Variants of a minibinder against a Cystobacterineae inclusion body protein

The starting design was a 72-residue minibinder that laid its helix and several β-strands against an inclusion body protein from Cystobacterineae. All structures and outcomes here were computed rather than measured, so every statement about binding is a prediction.

Target sequence: MADTENTANVLIVVDAENLYLDYQGKFSTDSNHPVDLGEPTPYVYMFIRYDEMLSGQATDDLNIVVNTNNNIRWRITSLTGNTRFSVALNGCDILRGEGCITSPILIEPTVTVPLPSVHGNQVTVDSKQTYKDAYFQATAVNPTTTPLVYTFTFALANNDGNILSYFSWDPKITITA

Starting design: GKVFRELTEDEIREYLKAVKAGALKRVQLTPLNGGPRFLVVEYFDQDDELVAKLYYNPWTDSLKLFYLEEEN

Co-folded model of the target and the binder:
């Protein structure tokens, strides 16, 4: 169920173009040693529903607030919707508060959407469009006493699909009972 | 009334920076079409007036930011 009462959706938007320009000569293609963007970073903007935000809307240091048993989903894109450079989440590590969420894992469902078309004076649904969705998901399992701190790693790729670099940053989660 | 136009990358960047700097009062994320797969970020100024919307469609990986323009 993709109900907002049970799932908190985080959107991450990366300024991929300026990231590419500013980090020339500093790239890392080793996903185990991503380039740490630091705190704060101007290249990462994180968004959540206002009633699920404790602090840091539109910043790299978003602190969301969710209840125990809520799912958290993260999606990432670039400022141009991945049209010049592509970004994709690669992995997540818990720096503080391990055990309060399950390990975030990549989920890639296939979504089939009916496509209506007009034939003469009638509308029919005789074709479908298939899309690939992708997000990382975790479940909040225990309340936090101080905000959980995690590291997300993402890949920056060119239009040929070649990974140019891995980067990381460290946002927050608060979990209530 | 107000109308929307699509923003360029530079204009989107400018709006995101303004939200980050606190120049806009609040931002909210609202699912479209009753599903969590369409995410809409709404930007409000200090007078609680809606000034821009960011639409993300994860099915097409499409990000669009629209600015509300005043009609005279």
């Amino acid at each position: 169920m993709a109900d907002t009462e049970n799932t908190a959706n985080v959107l991450i938007v990366v300024d991929a173009e300026n990231l590419y320009l500013d980090y020339q000569g500093k790239f890392s293609t080793d996903s185990n040693h991503p380039v740490d963007l630091g705190e704060p970073t101007p290249y990462v903007y994180m968004f959540i529903r206002y009633d699920e935000m404790l602090s840091g809307q539109a910043t790299d240091d978003l602190n969301i607030v969710v209840n125990t048993n809520n799912n958290i989903r993260w999606r990432i894109t670039s400022l141009t919707g991945n049209t010049r450079f592509s970004v994709a989440l690669n992995g997540c590590d818990i720096l503080r508060g391990e055990g309060c969420i399950t390990s975030p894992i990549l989920i890639e469902p296939t979504v089939t959407v009916p496509l209506p078309s007009v034939h003469g004076n009638q509308v029919t649904v005789d074709s479908k469009q298939t899309y690939k969705d992708a997000y990382f998901q975790a479940t909040a399992v225990n309340p936090t006493t101080t905000p959980l701190v995690y590291t997300f790693t993402f890949a920056l790729a060119n239009n040929d699909g070649n990974i140019l670099s891995y980067f990381s940053w460290d946002p927050k989660i608060t979990i209530t009972a | 009334g107000k109308v929307f136009r699509e923003l360029t990358e530079d204009e989107i960047r400018e709006y995101l920076k303004a939200v980050k700097a606190g120049a806009l009062k609040r931002v909210q994320l609202t699912p479209l079409n009753g599903g969590p797969r369409f995410l809409v970020v709404e930007y409000f100024d200090q007078d609680d007036e809606l000034v821009a919307k960011l639409y993300y469609n994860p099915w097409t990986d499409s990000l669009k930011l629209f600015y509300l323009e005043e009609e005279n």

On the binder's helix, E9 and R13 formed salt bridges with target R84 and D15, respectively, while L16 and K20 rested on target Y45. The binder's second strand ran past target F47 to Y50, and the loop carrying its W59 reached target V111, V113 and Y131. Each trial mutated the reference, meaning the best design up to that point, and was compared with it. Mutated positions always belong to the binder.

Trial 1 tested K17H+V41S. K17, on the helix, grazed target Y45, and V41, on the third strand, rested on target F47. The pair was predicted to be harmless, and the reference stayed. H17 still grazed that tyrosine, while S41 made no lasting contact, suggesting that the valine contributed little.

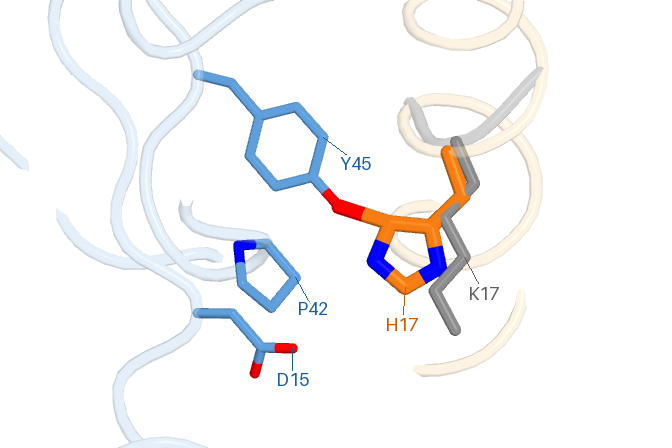
K17H is shown with the old side chain in gray, the new one in orange, and target D15, P42 and Y45 in blue. These views use one predicted model apiece and draw its polar contacts as dashes; the description keeps to bonds found in a majority of the models.

Trial 2, L16R+L29K, replaced the helix leucine on target Y45 and the second-strand leucine on target I48 and R49. The variant was a far poorer predicted binder. It could not be placed reliably on the target. Both mutations probably brought charge into largely nonpolar surroundings, but their effects could not be separated.

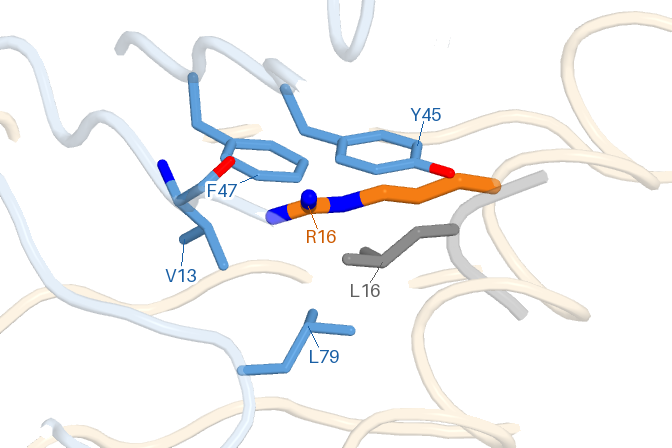
L16R is overlaid on the reference pose beside target V13, Y45, F47 and L79.

In trial 3, L29A+L63R changed the same second-strand leucine and a fifth-strand leucine that touched target V13, T77 and L79. This was predicted to diminish binding greatly. No dependable pose emerged. Alanine may have left a cavity, and arginine may have been hard to bury against a mostly hydrophobic patch.

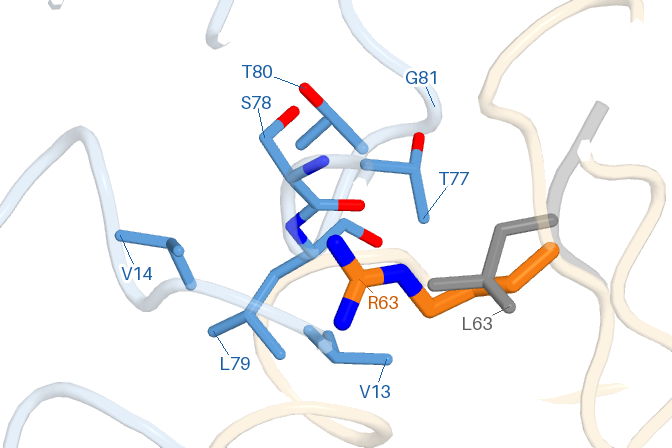
L63R is overlaid on the reference pose near target V13, T77 and L79.

Trial 4 made L16I+L29E, at the leucines lying against target Y45 and against target I48 and R49. The combination was predicted to be very harmful, and the binder's placement was uncertain. Because isoleucine is a conservative replacement, the charged glutamate seemed the likelier cause, although neither mutation was tested alone.

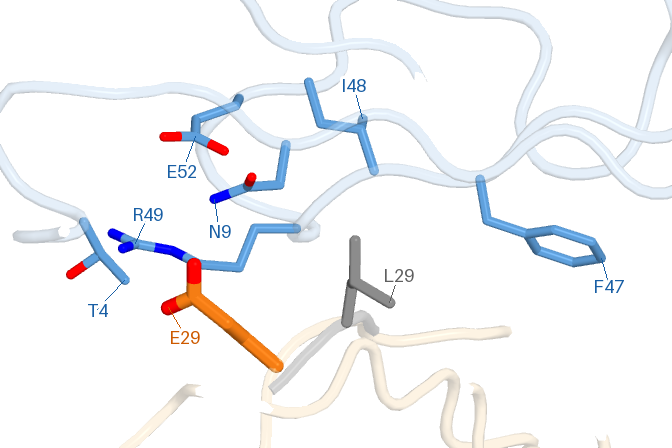
L29E is overlaid on the reference pose near target F47, I48 and R49.

Trial 5 introduced F4W on the first strand, where phenylalanine had no persistent target contact. The variant was a far better predicted binder and became the reference. W4 had no persistent contact either, but binder R13 gained target N18 and binder L29 gained target L11, while some other contacts lapsed. The larger ring may have settled the binder's own fold; the contacts did not clearly explain the gain.

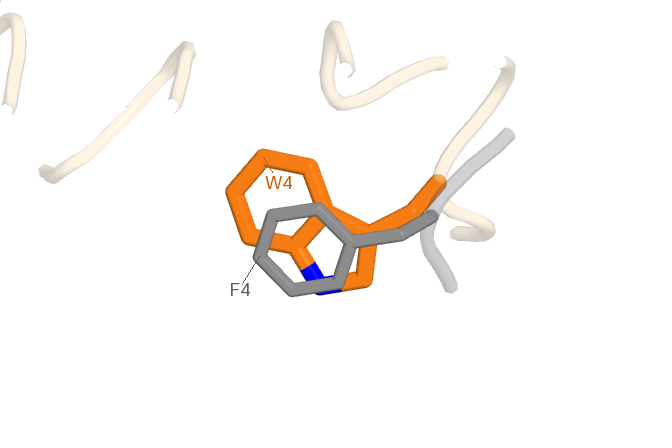
F4W is shown with no target residue near enough to be drawn.

Trial 6 tested Q28N+P58A. Q28, on the second strand, leaned on target Y50, and the loop residue P58 on target R75. The pair was predicted to be helpful and was carried forward. N28 touched target R49 and Y50 and hydrogen-bonded to the latter's backbone, whereas binder A58 only brushed the surface. Binder P36 and R37 gained hydrogen bonds to target R75 and Y131, respectively. The shorter amide may have suited the backbone's position, though either mutation could have been responsible.

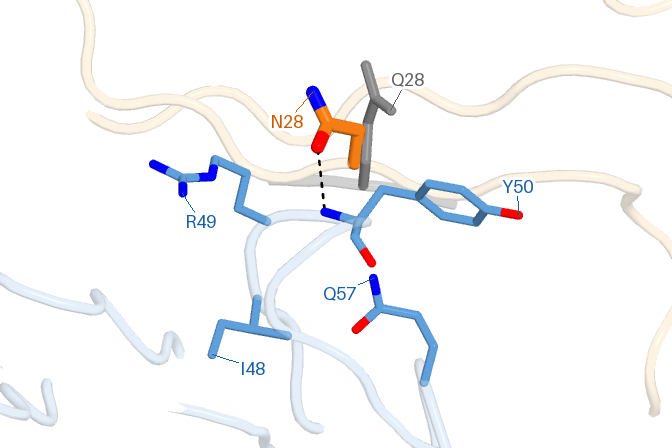
Q28N is shown with target I48, R49, Y50 and Q57.

Trial 7 combined L29R+L63V. L29 now lay against target L11, F47 and I48, sharing a backbone hydrogen bond with I48, and L63 touched target V13 and L79. Predicted binding was sharply diminished, and no reliable pose was found. A charge in the hydrophobic site at position 29 was a plausible cause, perhaps compounded by valine's shorter reach.

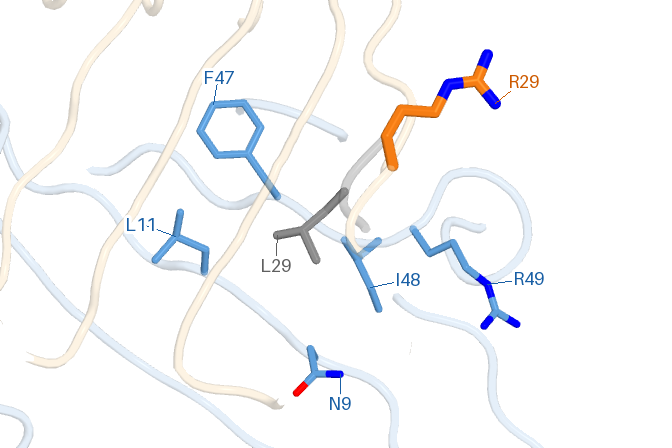
L29R is overlaid on the reference pose beside target L11, F47 and I48.

In trial 8, R13Y replaced the helix arginine that formed a salt bridge with target D15 and touched target N18 and L79. The variant was a poorer predicted binder. Y13 still lay against target D15 and L79, but a neutral ring cannot form the salt bridge, which probably accounted for the loss.

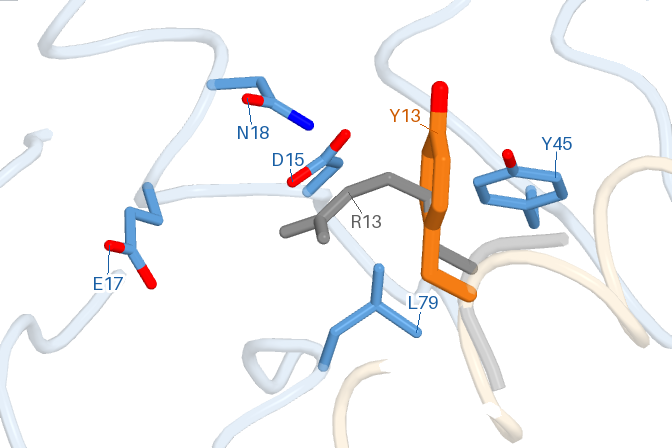
R13Y is shown with target D15, N18 and L79.

Trial 9 made Y43F on the third strand, where tyrosine rested against target F47. The mutation was predicted to be harmless but was not retained. F43 kept that contact, implying that the hydroxyl was dispensable.

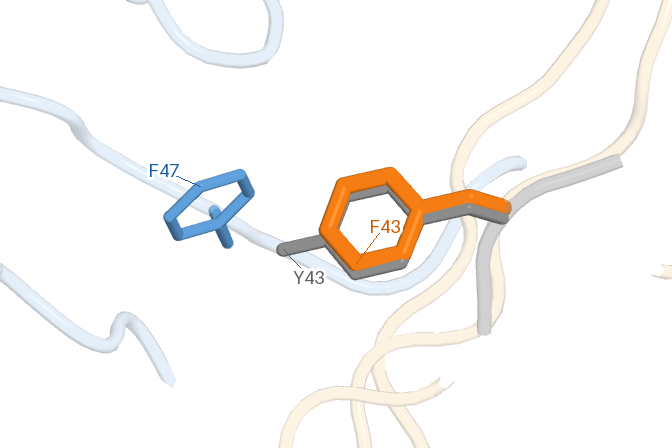
Y43F is shown beside target F47.

Trial 10, Y55F, altered a fourth-strand tyrosine that touched target V118 and hydrogen-bonded to target N121. Predicted binding was essentially unchanged, and the reference stood. F55 lay against target V118, N121 and V123, so the hydrogen bond appeared to matter little.

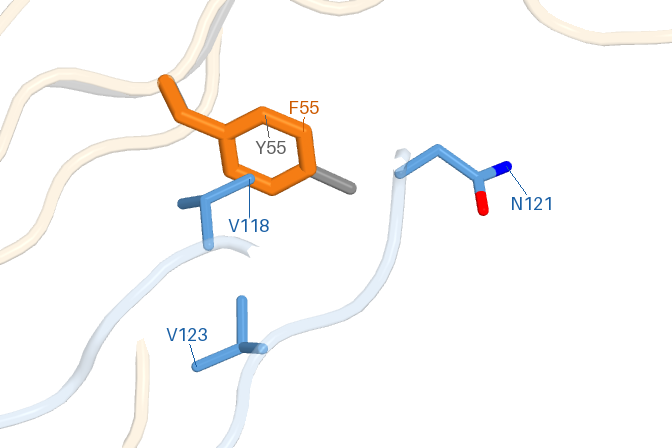
Y55F is shown with target V118, N121 and V123.

Trial 11 tested K20R+Y43F. K20, on the helix, hydrogen-bonded to the backbone of target T41 and V44 and touched target Y45 and T59; binder Y43 met target F47. The variant was a comparable predicted binder and was not kept. R20 bonded to the backbone of target P42 instead, and F43 preserved the ring contact. Either long, basic side chain seemed able to reach the target backbone.

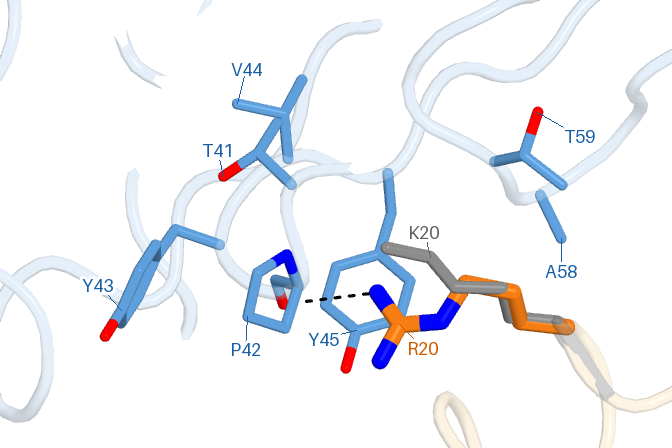
K20R is shown with target T41, P42, V44 and Y45.

In trial 12, K20R+R37N changed that lysine along with a loop arginine, which formed a salt bridge with target D133, hydrogen-bonded to target Y131 and sat near the positive target R75. The pair was predicted to be harmless, leaving the reference in place. R20 hydrogen-bonded to target P42 and Y45, and N37 to target R75. Relief of charge repulsion may have balanced the lost salt bridge.

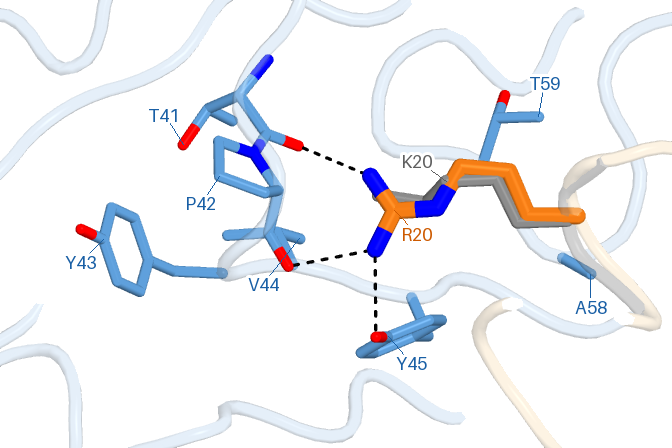
K20R is shown near target P42, Y45, A58 and T59.

Trial 13 made V27I+R37N, changing the same arginine and a second-strand valine that touched target F47 and Q57. Predicted binding again held level, and neither mutation was kept. I27 preserved the valine's contacts, including a backbone hydrogen bond to target Q57, and N37 now bonded to target Y131. Position 37 seemed to accept more than one polar arrangement.

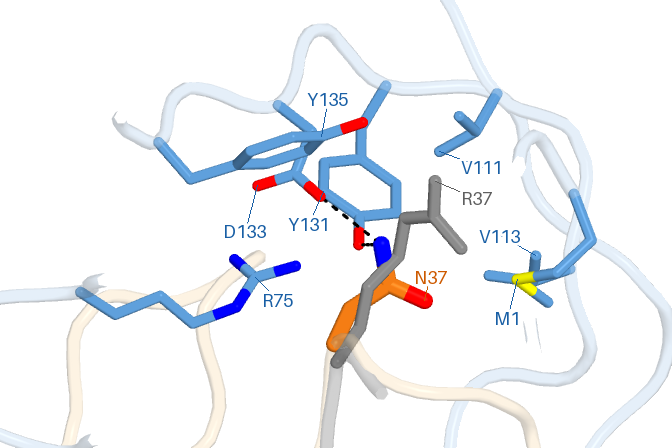
R37N is shown with target R75, Y131 and D133.

Trial 14 tested L32V+Y55R. The loop residue L32 skimmed target V123, while Y55 engaged target V118 and N121. The pair was predicted to be very harmful. Neither new residue held a lasting contact, and binder P36, R37 and F38 lost interactions too. Arginine may have suited this valine-rich patch poorly, or the β-branched V32 may have distorted its loop.

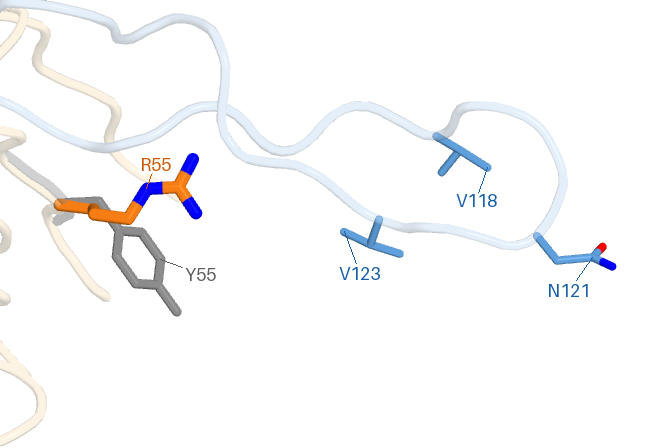
Y55R is shown with target V118, N121 and V123.

In trial 15, L16W enlarged the helix leucine that rested on target Y45. The variant was a much poorer predicted binder. W16 reached target V13, Y45, F47 and L79, but binder R13 lost its packing against target D15 and N18. The bulky ring probably disturbed the seating of the helix, despite touching more of the target.

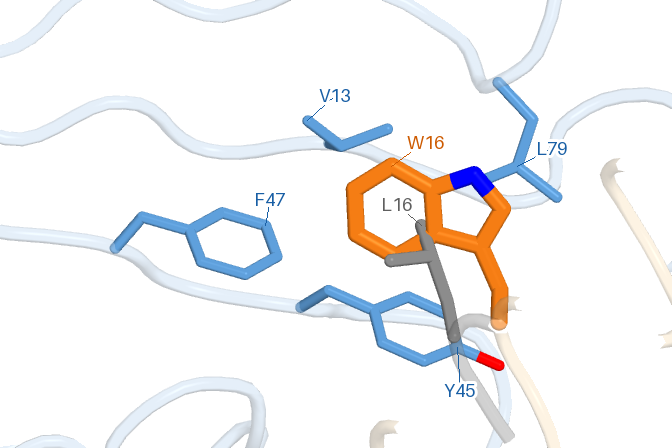
L16W is shown with target V13, Y45, F47 and L79.

Trial 16 made L29V alone, at the leucine lodged against target L11, F47 and I48. It was predicted to diminish binding severely. The binder shifted, and V29 touched target F47, I48 and R49 but lost both target L11 and the backbone hydrogen bond. Hydrophobicity alone thus appeared insufficient, and leucine's length and shape probably mattered too.

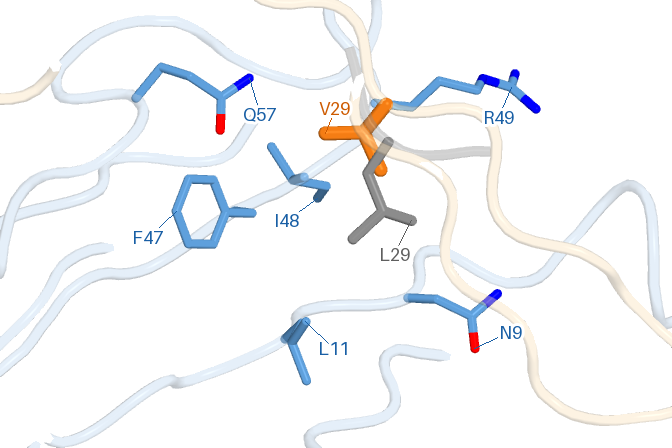
L29V is shown with target L11, F47, I48 and R49.

Trial 17, Y55T, shortened the residue that met target V118 and N121. The mutation was predicted to be harmless and was not adopted. T55 had no persistent target contact. Losing the tyrosine's contacts was therefore unlikely to explain trial 14, which pointed instead to the arginine itself, to L32V or to both.

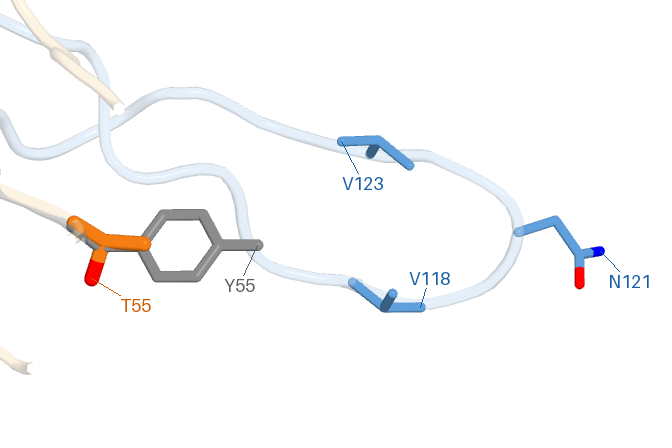
Y55T is shown with target V118, N121 and V123.

Trial 18 altered two loops with G35N+W59P. G35 had no lasting contact, whereas W59 spread across target V113 to P116 and hydrogen-bonded to target Y131. The pair was predicted to boost binding and was retained. N35 grazed target P114, P59 touched only target Y131, and binder L32 settled onto target V123. The contacts did not readily explain the gain; replacing glycine or introducing proline may have stiffened the loops.

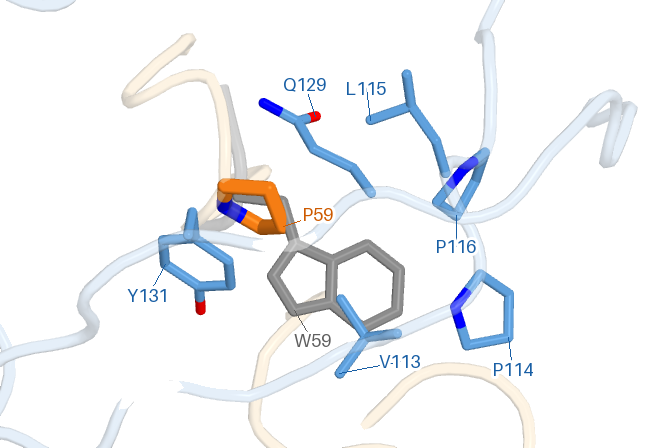
W59P is shown with target V113, P114, L115, P116 and Y131.

The best design overall carried F4W+Q28N+G35N+P58A+W59P. It was a far better predicted binder than the start, with a confidently modelled interface in which binder W4 now touched target N121.

Final design: GKVWRELTEDEIREYLKAVKAGALKRVNLTPLNGNPRFLVVEYFDQDDELVAKLYYNAPTDSLKLFYLEEEN

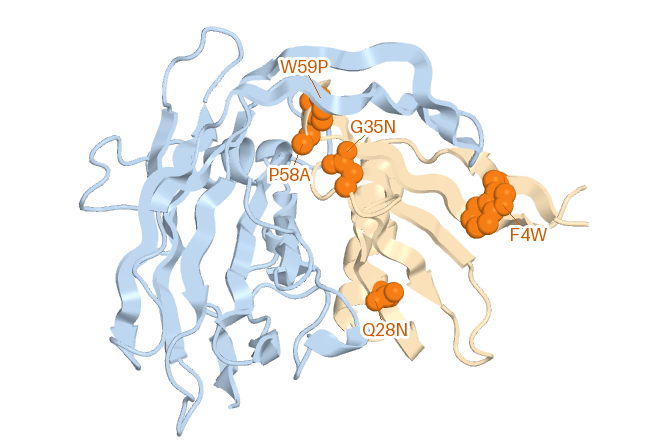
The final complex is shown with the target in pale blue, the binder in pale orange and the side chains that differ from the start as orange spheres.

The predictions favored a binder whose second strand fitted closely against the target, with leucine at position 29 on target L11, F47 and I48. Every variant lacking that leucine fared far worse. On the helix, they favored arginine at 13 opposite target D15, and leucine over tryptophan at 16 against target Y45. Leucine stayed at 63, beside target L79, although it was only ever changed together with position 29. Tryptophan was favored at 4, and binder N28 with A58, and N35 with P59, were favored as pairs.

Binder positions 17, 20, 27, 37, 41 and 43 tolerated the replacements tried, and 55 accepted phenylalanine or threonine. The predictions argued against shortening L29, losing the salt bridge at 13, adding bulk at 16 and combining V32 with R55. On the evidence of paired mutations only, they also argued against placing charges at the hydrophobic positions 16, 29 and 63.